# Tuning a minibinder against an alcohol dehydrogenase-like domain

The target is a bacterial Fe-containing alcohol dehydrogenase-like C-terminal domain-containing protein.

Target sequence: MPQVGFGNAGVHIPHALGYPIAGLVRDYVPSGYRTSHALVPHGVSVVLAAPATFRFTYATSPERHLRAAELMGVPTAGLSDREAREALPNALLALVRDIGIPNGLTALGYAERDIPALVDGTLEQPRLLSGSPRTVGATELAAILHDSLRFW

Starting minibinder: MNLFFFMIKNMRFMAKNGKPITPDIFKALHIFVFAQEYFASDDGDDDDDIFEEEILEEFEEIFEEYEDDQ

The predicted pose of the binder on its target:
């Protein structure tokens, strides 16, 4: 594990996806960086698939996902089952948009044709994937990445 | 002020300051996603308070560095 904050406790799919998202980028340079080569900051590489990931994991611990959304300021009382599943994903997307993070993987130069390589790179992170609260393989990773291509 | 509200408020402040975006907001975002993974996916035990304190300390160091660079 070349780079981890707070060790590996609790991290899973978003961090596993972050490795190939950062590692396979071709031309992206973040606003405000002074570099001559492609670079995806770690926070960007892990956050872009996080909304789709938490949609995927919601059913494993609905009350914890709702608590995380409440801690972000989302009122959760009276939500339908469908609305509750989207509460944390939507809170994250609102933050991502509000602070100027790129609009999905397409803003980094990725397209649907890149998803197989991103899946393969993610599967090279089995320790991080083992932290997932539900079983996740190539099919599920592809769906998460597809839903992370563009948000608005 | 709870942990996530504090982190979001300060990330929004850094983004709205009108200055060129700095690496600090991306570092703060990385810590924030880590905390979300932990709180949304963990079973919830008594160690959550200790974990929250560690996250807050790391985030505050980033924000202090941001303010020092202004």
């Amino acid at each position: 594990m070349p780079q981890v904050g707070f060790g590996n406790a609790g991290v899973h799919i978003p961090h596993a996806l972050g490795y190939p998202i950062a590692g396979l980028v071709r031309d992206y340079v973040p606003s405000g960086y002074r570099t001559s080569h492609a670079l995806v900051p770690h926070g960007v590489s892990v956050v872009l698939a996080a909304p789709a990931t938490f949609r995927f994991t919601y059913a494993t611990s609905p009350e914890r996902h709702l608590r995380a959304a409440e801690l972000m300021g989302v009122p959760t009382a009276g939500l339908s089952d469908r609305e509750a599943r989207e509460a944390l994903p939507n809170a994250l997307l609102a933050l991502v948009r509000d602070i100027g993070i790129p609009n999905g993987l397409t803003a980094l130069g990725y397209a649907e044709r890149d998803i197989p390589a991103l899946v393969d790179g993610t599967l090279e992170q089995p320790r991080l994937l083992s932290g997932s609260p539900r079983t996740v393989g190539a099919t599920e990773l592809a769906a998460i990445l597809h839903d992370s291509l563009r948000f608005w | 002020m709870n942990l996530f509200f504090f982190m979001i408020k300060n990330m929004r402040f850094m983004a709205k300051n009108g200055k060129p975006i700095t690496p600090d907001i991306f570092k703060a975002l990385h810590i924030f996603v880590f905390a979300q993974e932990y709180f949304a996916s963990d079973d919830g035990d008594d160690d959550d308070d200790i974990f929250e304190e560690e996250i807050l300390e790391e985030f505050e160091e980033i924000f202090e560095e941001y303010e020092d660079d202004q």

All structures and binding outcomes here are computational predictions, and none has been measured.

## 1. F26->D

The binder's F26, in helix 2, rests against target residues P30, Y33, P41, V44 and I101. Replacing it with aspartate is predicted to improve binding, and this design becomes the incumbent.

D26 lies against the target's P41 and G43 and hydrogen-bonds to the backbone of H42, G43 and V44. These residues begin a target helix, where backbone NH groups lack partners, so the carboxylate probably acts as a helix cap. Binder I21 also gains a backbone hydrogen bond to target G32 and a contact with I101, partly covering ground the ring has vacated.

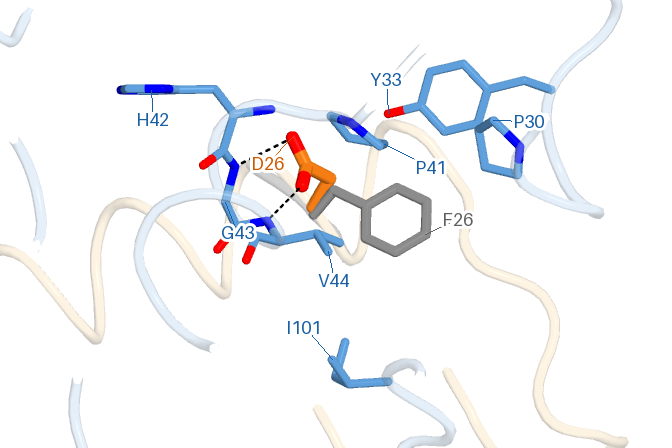
F26->D beside target P30, Y33, P41, H42, G43, V44 and I101, with the old side chain gray, the new one orange and target residues blue. Only one of the repeated predictions is pictured each time, with dashes for its possible hydrogen bonds; the text goes by what most predictions agree on, which may be fewer bonds.

## 2. D43->E

Binder D43 sits in the loop after helix 2 and has no steady contact with the target. With glutamate there, predicted binding is unchanged, so the incumbent stays. The longer side chain only grazes target R64, apparently too little for the opposite charges to matter.

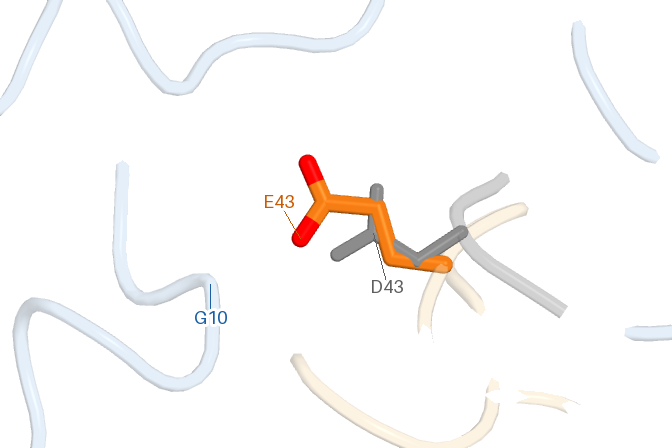
D43->E, shown with target G10.

## 3. F39->M

Near the end of helix 2, binder F39 hydrogen-bonds to target R64 through its backbone. Methionine makes no appreciable difference to computed binding and is not kept. M39 makes the same bond, which needs no particular side chain and probably explains the tolerance.

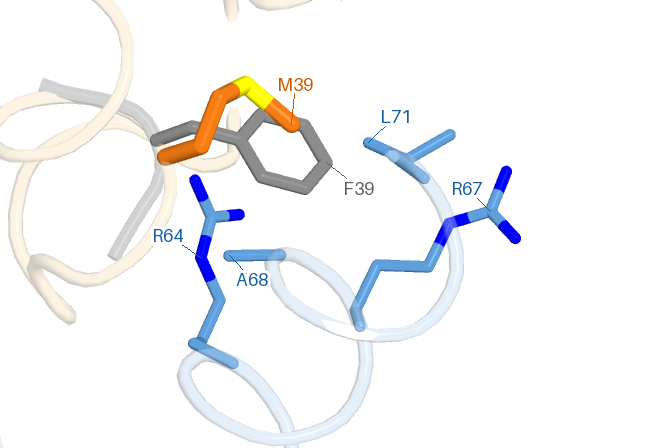
F39->M near target R64, R67, A68 and L71.

## 4. A15->L

The binder's A15, in helix 1, touches target I99. The leucine variant underperforms in silico and is dropped.

L15 still touches only I99, so its added bulk finds no new partner. Farther away, binder S41 loses its backbone hydrogen bond to target R64, while a few nonpolar contacts appear. These shifts do not clearly explain the decline.

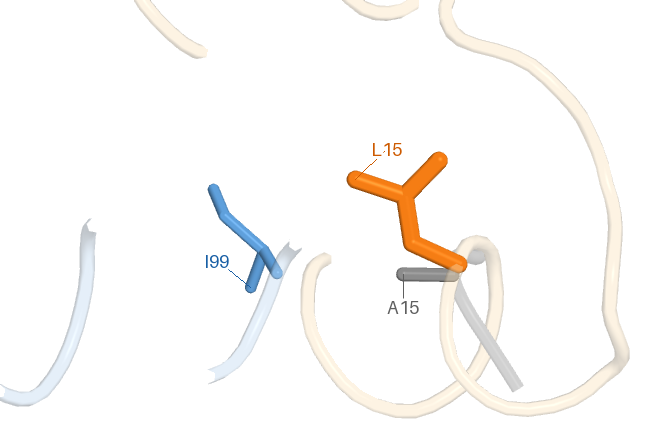
A15->L next to target I99.

## 5. A15->Y

The same binder alanine, resting on target I99, now becomes tyrosine. Predicted binding holds level, and the incumbent keeps A15.

Y15 spreads across the target's D98, I99 and G100. Since tyrosine is larger than leucine, size alone cannot account for the previous step. Its broader contact may offset some cost of replacing alanine.

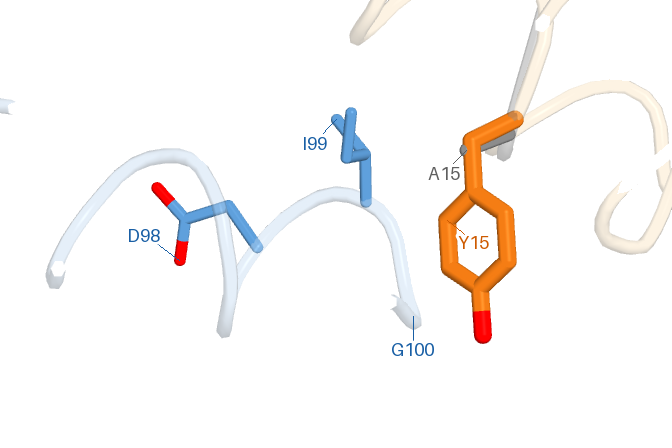
Target D98, I99 and G100 around A15->Y.

## 6. Q36->L

Binder Q36, in helix 2, lies against target F54. With leucine in its place, computed binding goes up, giving a new incumbent that carries F26->D + Q36->L.

L36 keeps the contact with F54 and adds the target's M72 and L92. Together these form a hydrophobic pocket with little to offer a glutamine amide. Leucine likely fills it better and avoids the cost of pulling a polar group out of water.

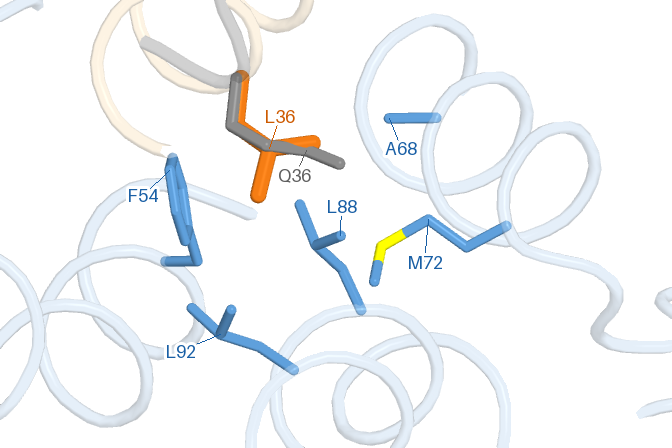
Q36->L among target F54, A68, M72, L88 and L92.

## 7. D43->E

This mutation returns on the updated incumbent, where binder D43 still has no steady target partner. Predicted binding again stays where it was, and aspartate remains.

E43 makes no lasting contact either. Binder F39 loses contact with target R67, A68 and L71 at no evident cost, which fits the earlier suggestion that its ring contributes little.

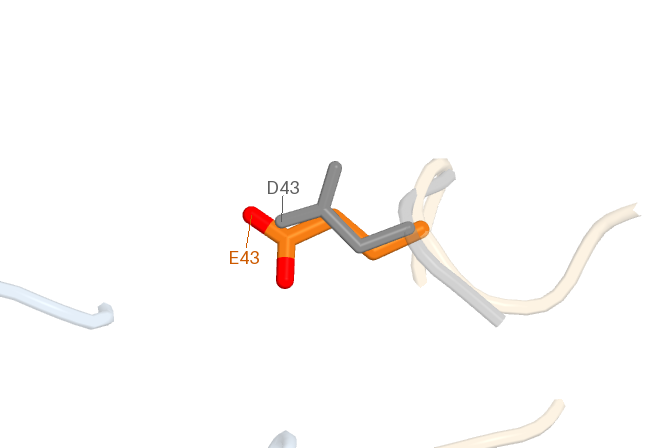
D43->E, with no target residue close enough to draw.

## 8. A15->H

Histidine now replaces binder A15, whose partner is still target I99. The mutation is expected to hurt binding and is discarded.

H15 of the binder keeps touching I99 and adds a hydrogen bond to its backbone. That bond may not repay the cost of stripping water from the imidazole, though the contacts do not settle the matter. Leucine and histidine both stay confined to I99 and fare worse, while tyrosine reaches further and only breaks even.

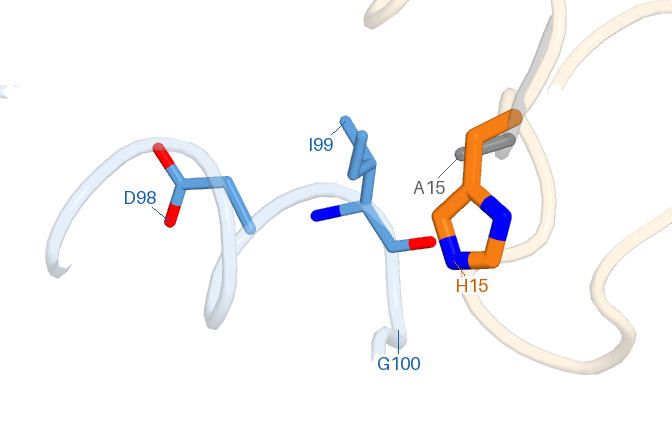
A15->H alongside target D98, I99 and G100.

## 9. P20->E

In the loop between helices 1 and 2, binder P20 brushes target S31, G32 and G100. Glutamate neither helps nor hurts in silico, so proline is retained.

E20 rests against target G32, and binder K19 gains contacts with target D98, I99 and G100. The loop seems able to settle in different ways, and the new charge finds no salt bridge.

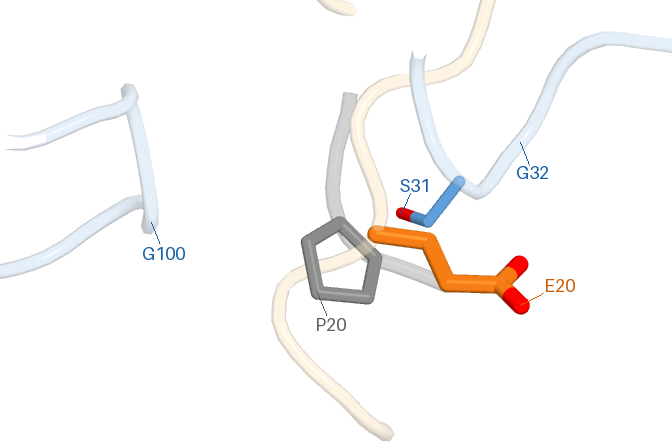
P20->E near target S31, G32 and G100.

## 10. S41->Y

Binder S41, just past helix 2, makes a backbone hydrogen bond to target R64. Tyrosine leaves computed binding about the same and is not carried forward.

Y41 contacts the target's H12, F54, T57, H65 and P133, and hydrogen-bonds to T57. However, binder E37 loses its hydrogen bond to the backbone of target H12, and binder D48 loses its salt bridge with target R64. The gains and losses plausibly cancel, showing why a mutation must be judged across the whole interface.

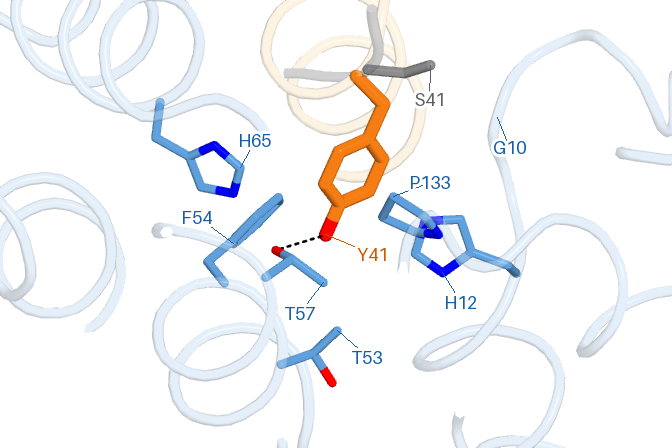
S41->Y with target G10, H12, T53, F54, T57, H65 and P133.

## 11. D45->N

The binder's D45, in helix 3, has no persistent contact with the target. Swapping it for neutral asparagine has no clear effect on predicted binding, and the incumbent stands. N45 is equally unengaged, suggesting that this charge matters little to the interface.

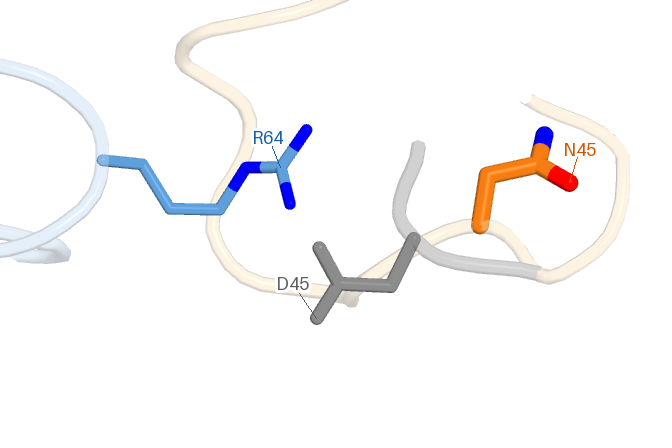
D45->N, shown with target R64.

## 12. R12->M

Binder R12, in helix 1, lies against target D98 and forms a salt bridge with it. With methionine there, computed binding goes down sharply, and arginine stays.

M12 cannot pair with the carboxylate and only skims target L95. The disturbance also spreads: binder I8 loses contact with target L95, and binder I21 loses its backbone bond to target G32. Some new nonpolar contacts form but evidently do not compensate. The salt bridge probably both attracts the target and holds helix 1 and the following loop in position.

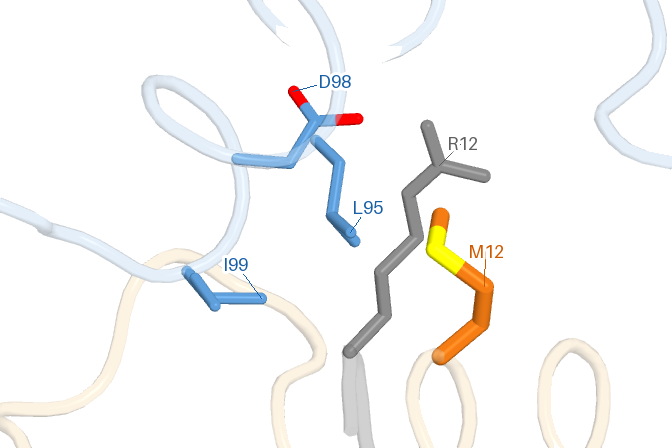
R12->M beside target L95, D98 and I99.

## 13. E54->I

In helix 3, binder E54 touches target F6. The isoleucine variant performs like the incumbent in silico and is set aside. I54 has no steady target contact, so the extra hydrophobicity goes unused, and the original contact with F6 appears dispensable.

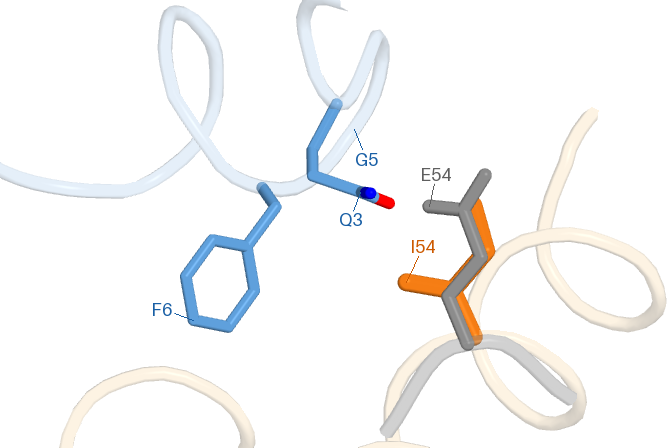
E54->I near target Q3, G5 and F6.

## 14. A40->L

At the end of helix 2, binder A40 sits against target F54 and H65, and its backbone hydrogen-bonds to target S61. Predicted binding is essentially unchanged with leucine, so alanine is kept.

L40 additionally reaches target R64 and L88, but the bond to S61 disappears. Binder L36 also trades target M72 for L88, and binder S41 loses its backbone bond to R64. There seems to be room for leucine, though only at the expense of existing interactions.

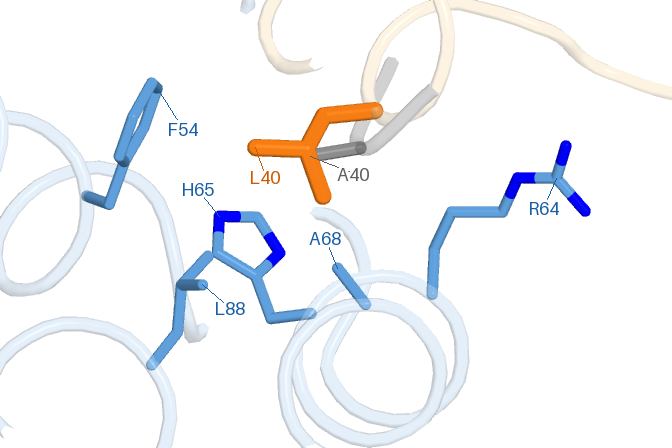
A40->L among target F54, R64, H65, A68 and L88.

## 15. P23->F

Early in helix 2, binder P23 nestles against target Y33. Phenylalanine is predicted to impair binding, and the incumbent is retained.

F23 makes only glancing contact with Y33, and binder I21 loses its backbone hydrogen bond to target G32. Proline's compact, rigid ring probably both fits against the tyrosine and shapes the preceding loop. The same I21 bond also vanishes with R12->M, hinting that it matters, although neither mutation isolates it.

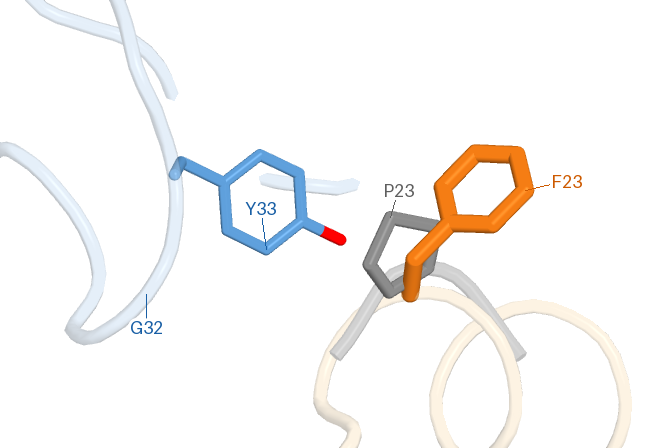
P23->F next to target G32 and Y33.

## 16. E37->I

Binder E37, in helix 2, touches target V11 and P14 and hydrogen-bonds to target H15 and the backbone of H12. The isoleucine variant outperforms the incumbent in silico and replaces it.

I37 gives up those hydrogen bonds and lies against the target's G10, P14 and F54, while binder L36 gains a contact with target L88. This environment is largely nonpolar, so glutamate's bonds may not have covered the cost of burying its charge. Isoleucine likely extends the hydrophobic patch that L36 forms around F54.

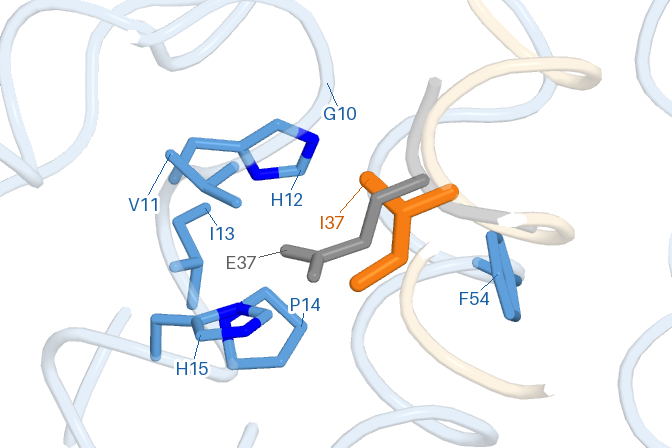
E37->I with target G10, V11, H12, I13, P14, H15 and F54.

## What this target wants from a binder

The best design carries F26->D + Q36->L + E37->I. Its predicted binding is greatly improved over the start, and its interface is modelled with confidence.

Final minibinder: MNLFFFMIKNMRFMAKNGKPITPDIDKALHIFVFALIYFASDDGDDDDDIFEEEILEEFEEIFEEYEDDQ

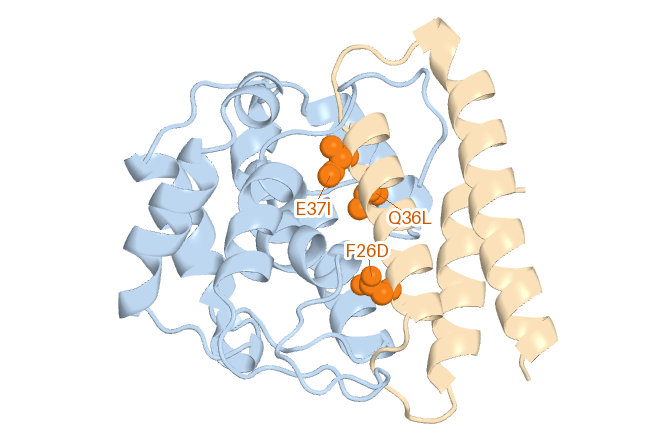
The final complex, with the target pale blue, the binder pale orange and the side chains that differ from the start as orange spheres.

The predictions favor a mostly hydrophobic face on helix 2. Binder positions 36 and 37 suit aliphatic side chains, with leucine facing target F54, M72, L88 and L92, and isoleucine facing G10, P14 and F54. The binder's L29, F32, V33 and F34 continue this surface, and I8 and M11 add to it from helix 1. These are modelled contacts whose importance no mutation tests, as are the hydrogen bonds from binder H30 to target H15 and H42.

Charge is favored where it has a well-placed partner: aspartate at binder position 26 against the backbone of target H42, G43 and V44, and arginine at position 12 against target D98. Proline is preferred at binder position 23, beside target Y33, and alanine suffices at position 15.

The predictions argue most strongly against losing the R12 salt bridge, and also against phenylalanine at binder position 23 and leucine or histidine at 15. Extra bulk at 40 or 41 merely trades one set of interactions for another, and the mutations tried at 20, 39, 43, 45 and 54 bring no computed benefit.